Student: The target is a thioredoxin-like fold domain-containing protein from Saccharomycetales: MVSPKYAKSHILKIGNPTNPISVQLYLDYACPFSAKIFKKIDTELIPKLESKHRDAIQFEFLNVIQPWHPTSAIIHEVAIGYAKVYPENFWKYSAVLFDNTPNFYDVPMYDLSRKEITQKLINLAVDKLGADEAKLWEVLKIHEDNSGTDVTKDLKYFTRYHRTTGVHVTPTVFVDGIVVPNLESSTPVDKMVEILETFL

The starting binder is a nanobody: EVQLVESGGGLVQTGDSLRLSCAASGSISGLKWMAWFRQAPGKQRELVARVRSGGVTGYADFAKVRFTISRDTAKQTVYLQMSSLRPEDTAVYYCAVVLGSGPYWGQGTQVTVSS

Computed backbone of the complex, before any changes:
Amino acid sequence: MVSPKYAKSHILKIGNPTNPISVQLYLDYACPFSAKIFKKIDTELIPKLESKHRDAIQFEFLNVIQPWHPTSAIIHEVAIGYAKVYPENFWKYSAVLFDNTPNFYDVPMYDLSRKEITQKLINLAVDKLGADEAKLWEVLKIHEDNSGTDVTKDLKYFTRYHRTTGVHVTPTVFVDGIVVPNLESSTPVDKMVEILETFL
Amino acid sequence: EVQLVESGGGLVQTGDSLRLSCAASGSISGLKWMAWFRQAPGKQRELVARVRSGGVTGYADFAKVRFTISRDTAKQTVYLQMSSLRPEDTAVYYCAVVLGSGPYWGQGTQVTVSS
Repeated sequence: MVSPKYAKSHILKIGNPTNPISVQLYLDYACPFSAKIFKKIDTELIPKLESKHRDAIQFEFLNVIQPWHPTSAIIHEVAIGYAKVYPENFWKYSAVLFDNTPNFYDVPMYDLSRKEITQKLINLAVDKLGADEAKLWEVLKIHEDNSGTDVTKDLKYFTRYHRTTGVHVTPTVFVDGIVVPNLESSTPVDKMVEILETFL
Repeated sequence: EVQLVESGGGLVQTGDSLRLSCAASGSISGLKWMAWFRQAPGKQRELVARVRSGGVTGYADFAKVRFTISRDTAKQTVYLQMSSLRPEDTAVYYCAVVLGSGPYWGQGTQVTVSS
């Protein structure tokens, strides 16, 4: 389970569970297959679970930065920075980011600086979710002493988390710390429900 | 910490029954659930059945009719009663104990079902 420090932002509870199974989603915002599974979970699976299995399930979002997506580190940094300012809206911002994944592929980003990419991601939060740009820049400014941003320790936490768990591919789904390889981006929603029901 | 010892595997014929046992040594304080998984050659490990700490059971579709998971709390032991075995059930069967600290696995026991 993620640290309690990230519980408000990175854990989405279905209903008011007391002892849920924890469905852990290892995702990269820059990965097309992560976008596909997240959208299916957010728009189709979660509504079905609210109806059929309320109070039994929670989701954990586990940030994975894959280095063959050069923009990925910046995207996750802004997302976690958003979570520090607006923890209860992190899931919604993640949905906005996954809807915009093609905009952060190699070609569109090639000529942009880190600051320009950060500004585009902040603009998404402002335009789609009414975020305060100044508050987001407050946690996302680089420090002059090469120590990164106010988010750098959180990036290290999530990177160590997936490395310690042995996750190198996204998307990867675990239930209560056990990998469930047949929960993939291509898995039909009704099959996802059946698979999760075996853990209930 | 927690050590798991599976037993009861073996070579059987189609239609036979077999009972697997898994005993946990050490403290299982904070138990979430106990389970049986299986892995056939060339396939990924898959859930067969699980029992939650409160006694609620769950089964994969292939196991719902033919297999029964049960638990002896006093012995810290989980069982898998398998009936009407088929060649498709041939696999290494693994015991899992899931605590709040994460999963623990046994070394596995081979089940081979001949036609």

Where do they meet?

Tutor: The site includes the target's loop residues Asp176, Gly177, Ile178, Pro181 and Leu200, and its helical Thr198 and Phe199. The binder uses all three CDR loops and its framework, with Phe37 and Trp105 against target Ile178, and Leu47 against target Thr198 and Phe199. Numbering is sequential along each chain. The structures and binding effects, however plausible, are computed rather than measured.

Student: Binder Trp33, in CDR1, hydrogen-bonds to target Asp176 and rests against it, Ile178 and Phe199. Would changing tryptophan 33 to histidine hurt the binder's grip?

Tutor: Yes, it is predicted to weaken binding, so the start remains the running best. The mutant has no reliable placement, but a smaller, more polar ring probably covers those hydrophobic residues poorly.

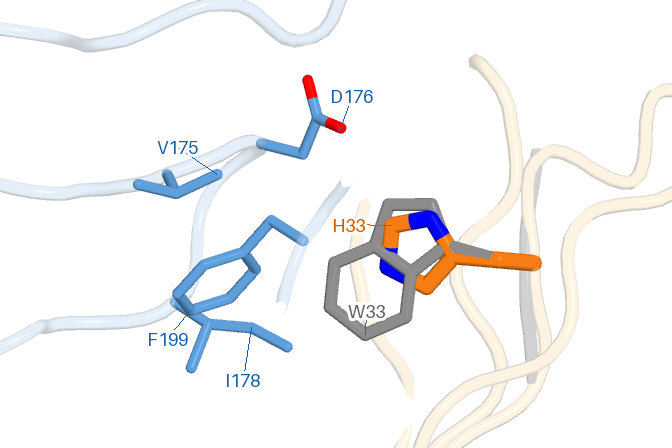
Tryptophan 33 to histidine, overlaid on the earlier pose near target Asp176, Ile178 and Phe199, with the old side chain gray, the new orange and target residues blue. These views use one predicted model apiece and draw its polar contacts as dashes; the text counts only contacts that most of the models share.

Student: In CDR2, Gly54 makes no lasting contact and Tyr59 grazes target Thr198; CDR3's Pro103 lies against target Gly177 and Ile178. Can I order glycine 54 to aspartate, tyrosine 59 to threonine and proline 103 to serine without losing binding?

Tutor: Yes, predicted binding improves, and all three carry forward. Ser103 hydrogen-bonds to the target's Gly177 backbone and still meets Ile178. Binder Arg45 gains target Pro181, while Arg50 loses its packing against target Leu200 and Arg52 its bond to target Asn19. Serine's bond may help, but no change is isolated.

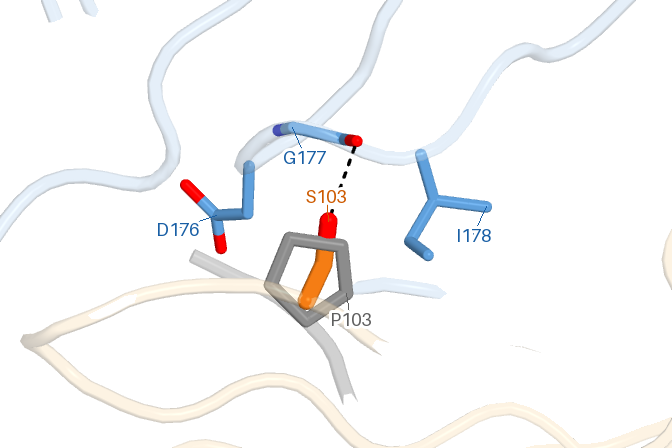
Proline 103 to serine, beside target Asp176, Gly177 and Ile178.

Student: CDR3's Val98 sits against target Asp176 and Ile178. What's the binding outcome of valine 98 to alanine?

Tutor: A predicted improvement, making this the running best. Alanine only brushes those residues, but binder Ala96 now meets target Ile178, and binder Gln44 hydrogen-bonds to the target's Pro181 backbone. Less bulk may let the surfaces settle differently.

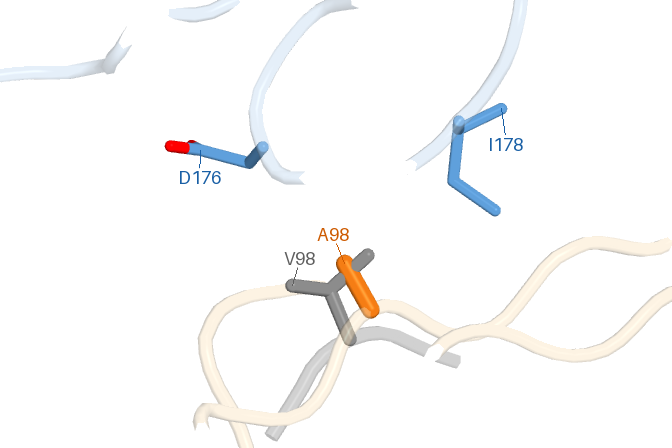
Valine 98 to alanine, beside target Asp176 and Ile178.

Student: CDR1's Lys32 forms a salt bridge with target Asp176, and CDR3's Val97 grazes target Ile178. Does lysine 32 to arginine with valine 97 to serine bind better or worse than the running best?

Tutor: Far worse in the prediction, with no dependable pose. Arginine keeps the charge, so its shape or the loss of valine's hydrophobic bulk may be responsible.

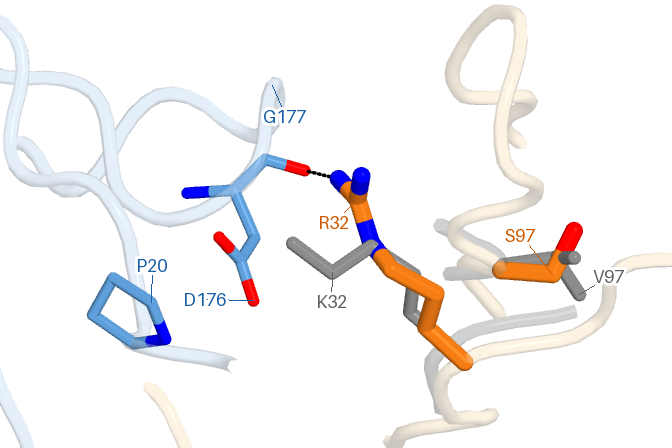
Lysine 32 to arginine and valine 97 to serine, with target Pro20, Asp176 and Gly177.

Student: Binder Trp33 still bonds to target Asp176 and covers Ile178 and Phe199. Would tryptophan 33 to methionine hurt the grip?

Tutor: No, it is expected to improve it, and methionine stays. It touches all three without the hydrogen bond. Binder Ala98 now packs against target Ile178, while Ala96 and Ser103 stop doing so. A flexible hydrophobic chain seems to matter more here than the bond.

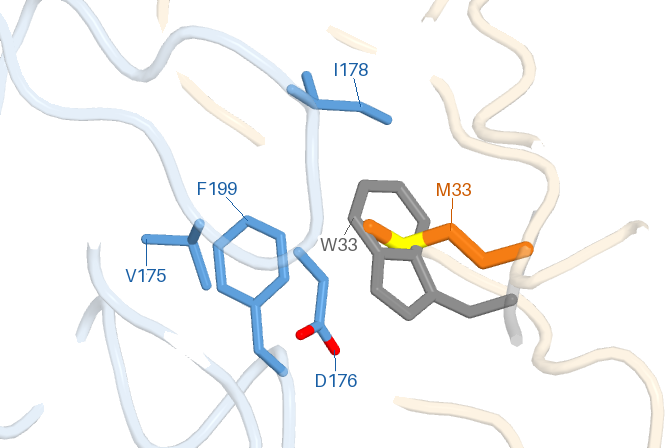
Tryptophan 33 to methionine, beside target Asp176, Ile178 and Phe199.

Student: With binder Ala98 against target Ile178, can I order alanine 98 to histidine without worry?

Tutor: No, predicted binding drops, so alanine stays. Histidine hydrogen-bonds to the target's Asp176 backbone and contacts Gly177 and Ile178. These gains don't explain the loss, though burying a polar ring may be costly.

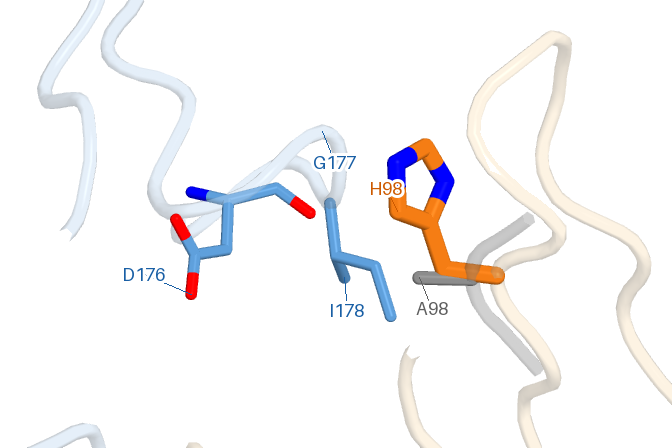
Alanine 98 to histidine, beside target Asp176, Gly177 and Ile178.

Student: Binder Met33 contacts target Asp176, Ile178 and Phe199, Thr59 skims target Thr198, and Ser103 bonds to target Gly177. What's the outcome of methionine 33 to tyrosine, threonine 59 to tyrosine and serine 103 to proline?

Tutor: A large predicted reduction, leaving the pose uncertain. Proline cannot donate serine's hydrogen bond, and Tyr33 may fit badly, but this mutant cannot separate the effects.

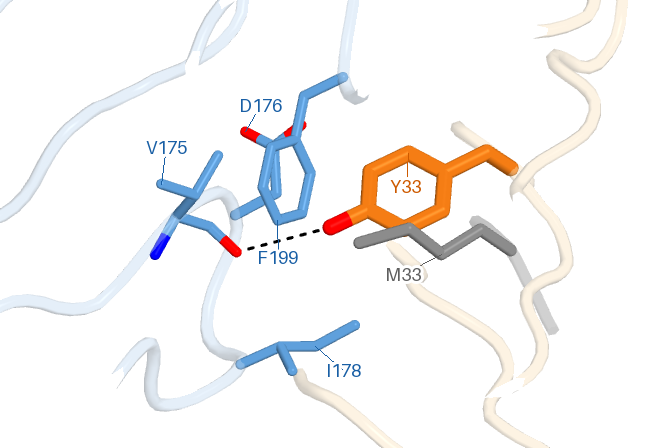
Methionine 33 to tyrosine, beside target Asp176, Ile178 and Phe199.

Student: Binder Lys32 and Arg52 lightly touch target Asp176 and Leu200, respectively, and Ser103 bonds to target Gly177. Is a mutant with lysine 32 to arginine, arginine 52 to phenylalanine and serine 103 to threonine better or worse?

Tutor: Worse; computed binding drops sharply, with no trustworthy placement. Both mutants carrying Arg32 fare badly, which casts suspicion on it without isolating it.

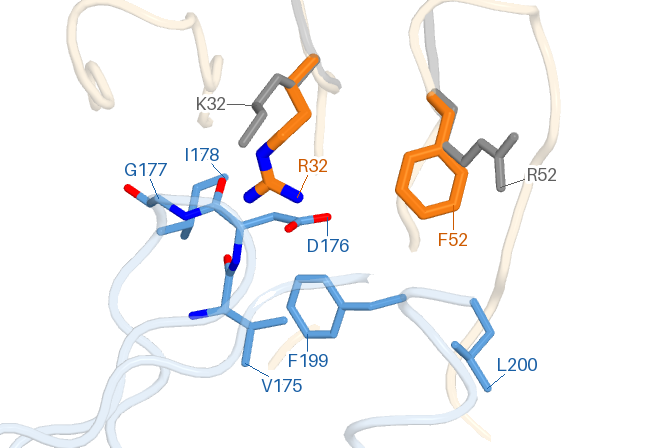
Lysine 32 to arginine and arginine 52 to phenylalanine, overlaid on the earlier pose near target Asp176, Phe199 and Leu200.

Student: CDR2's Ser53 has no stable contact, and binder Ala98 meets target Ile178. Would serine 53 to glycine with alanine 98 to valine hurt the grip?

Tutor: No, modelled binding improves, and both carry forward. Gly53 makes no steady contact either, while valine reaches target Gly177 as well as Ile178. Alanine is preferred alongside Trp33, so perhaps Met33 changes the room available, or perhaps glycine supplies the gain.

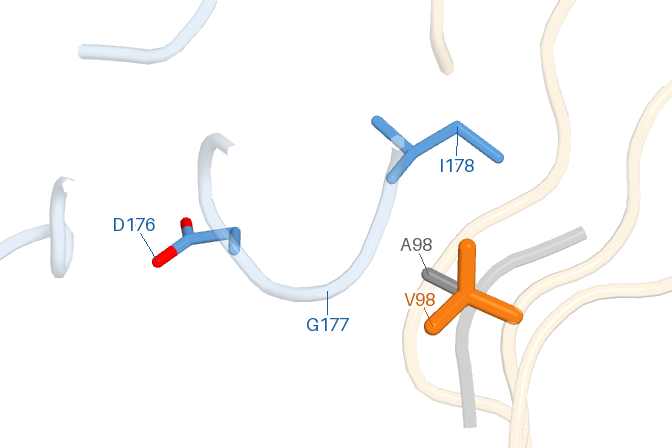
Alanine 98 to valine, beside target Asp176, Gly177 and Ile178.

Student: Binder Met33 covers target Ile178 and Phe199. CDR2's Arg50 hydrogen-bonds to the target backbone at Thr198, Phe199 and Leu200, and binder Ser103 now just skims target Gly177 and Ile178. Can I safely order methionine 33 to phenylalanine, arginine 50 to serine and serine 103 to arginine?

Tutor: No, predicted binding falls steeply, and no clear pose emerges. Serine is probably too short to replace Arg50's bonds, though either other change could contribute.

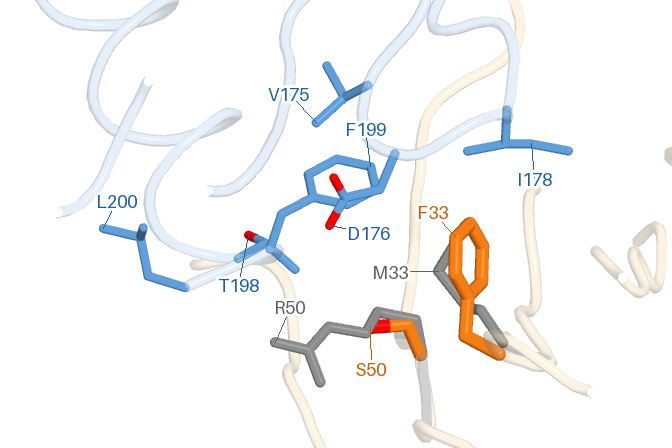
Methionine 33 to phenylalanine and arginine 50 to serine, overlaid on the earlier pose near target Ile178, Thr198, Phe199 and Leu200.

Student: What's the outcome of methionine 33 to tyrosine alone, at that contact with target Ile178 and Phe199?

Tutor: A large predicted reduction, without a settled pose. Size alone cannot explain it, since the larger tryptophan is accommodated in earlier designs. Tyrosine's rigid shape or its hydroxyl may suit this hydrophobic patch poorly.

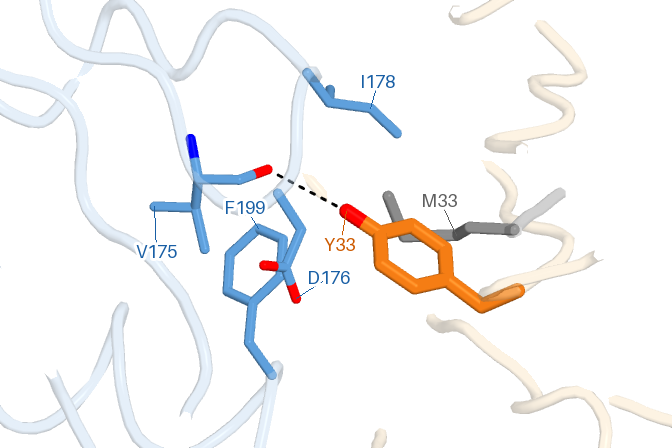
Methionine 33 to tyrosine, with target Val175, Asp176, Ile178 and Phe199.

Student: Binder Arg50 holds the target backbone from Thr198 to Leu200, and Ser103 brushes target Gly177 and Ile178. Does arginine 50 to histidine with serine 103 to alanine bind better or worse?

Tutor: Much worse, as modelled, and its placement is unclear. Histidine lacks arginine's reach and usually its charge, so it probably cannot keep those bonds, although alanine may share the blame.

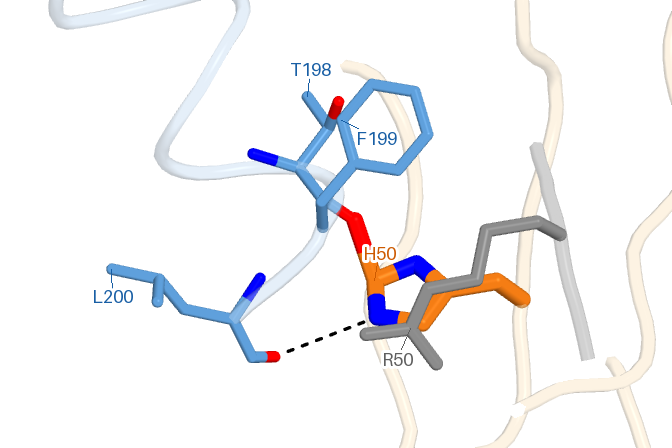
Arginine 50 to histidine, beside target Thr198, Phe199 and Leu200.

Student: CDR2's Gly58 only just reaches target Thr198. Would glycine 58 to serine hurt the grip?

Tutor: Yes, it is predicted to weaken binding greatly. Serine rests against Thr198 and hydrogen-bonds to its backbone, so the contacts don't explain this. Glycine may permit a backbone shape or close approach that a side chain disturbs.

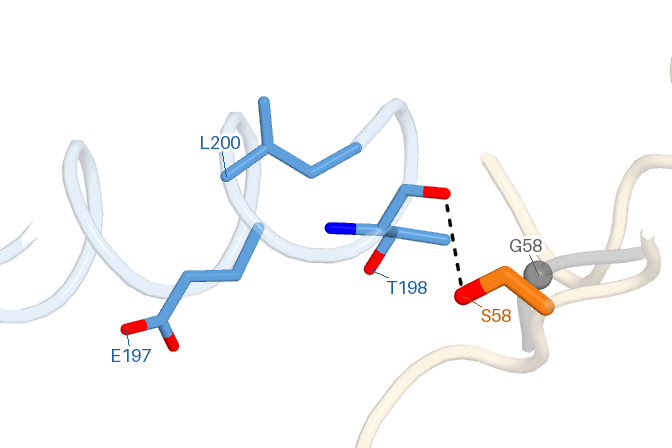
Glycine 58 to serine, beside target Glu197, Thr198 and Leu200.

Student: At that same light contact with target Thr198, can I order glycine 58 to tyrosine without losing binding?

Tutor: No, expected binding drops heavily, with no reliable pose. Small and large replacements both do badly, suggesting a need for glycine's compactness or flexibility.

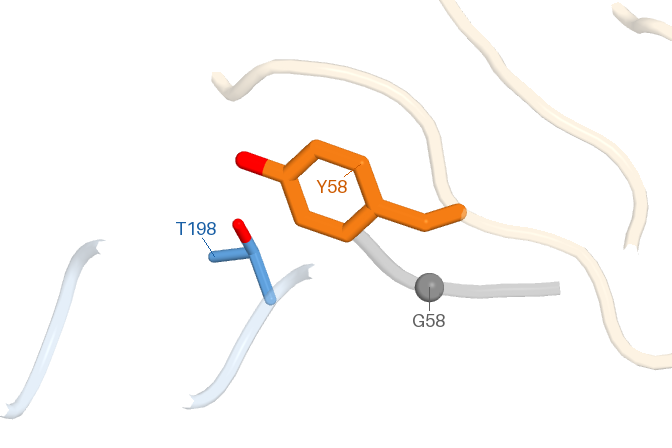
Glycine 58 to tyrosine, beside target Thr198.

Student: Binder Gly58 and Thr59 graze target Thr198, and Ser103 skims target Gly177 and Ile178. What's the outcome of glycine 58 to tyrosine, threonine 59 to leucine and serine 103 to alanine?

Tutor: A large predicted reduction, so the running best stands. The pose is unresolved. Tyr58 is damaging alone and could account for this, leaving the other changes unjudged.

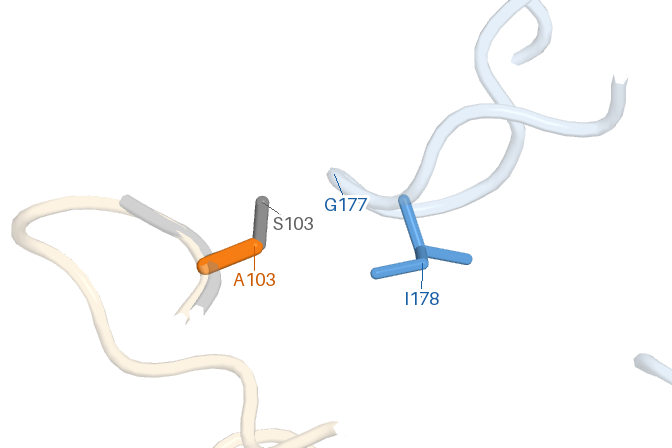
Serine 103 to alanine, overlaid on the earlier pose near target Gly177 and Ile178.

Student: Which design is best overall?

Tutor: The one that differs from the start by Met33, Gly53, Asp54, Thr59 and Ser103. It has a confidently modelled interface and far better predicted binding: EVQLVESGGGLVQTGDSLRLSCAASGSISGLKMMAWFRQAPGKQRELVARVRGDGVTGTADFAKVRFTISRDTAKQTVYLQMSSLRPEDTAVYYCAVVLGSGSYWGQGTQVTVSS

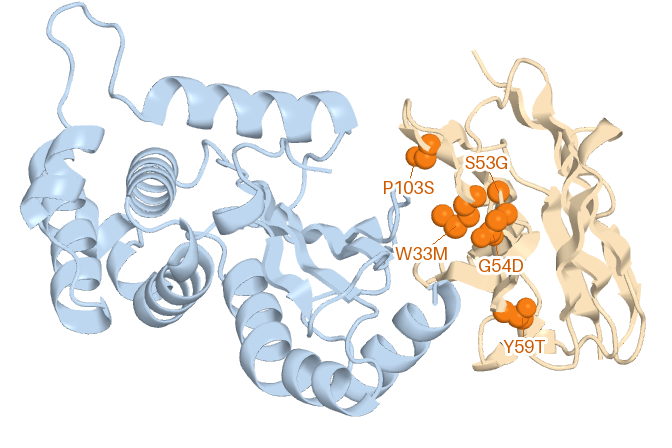
The whole complex, with the target pale blue, the binder pale orange and side chains that differ from the start as orange spheres.

Student: What does this target want from a binder?

Tutor: The predictions favor hydrophobic cover for target Ile178 and Phe199, supplied by binder Met33, Phe37, Leu47, Val98 and Trp105. Position 33 does best with flexible methionine, and position 98 with a small nonpolar residue, alanine or valine, perhaps depending on its neighbors. They also favor keeping Arg50, a long hydrogen-bond donor to the target backbone from Thr198 to Leu200, although it is never changed alone. Binder Gln44 and Arg45 add contacts around target Pro181, and Ser103 is a reasonable choice whose own contribution is uncertain.

They argue against histidine or tyrosine at 33, histidine at 98, replacing Gly58 and, less certainly, arginine at 32. An extra hydrogen bond does not by itself mean better predicted binding here.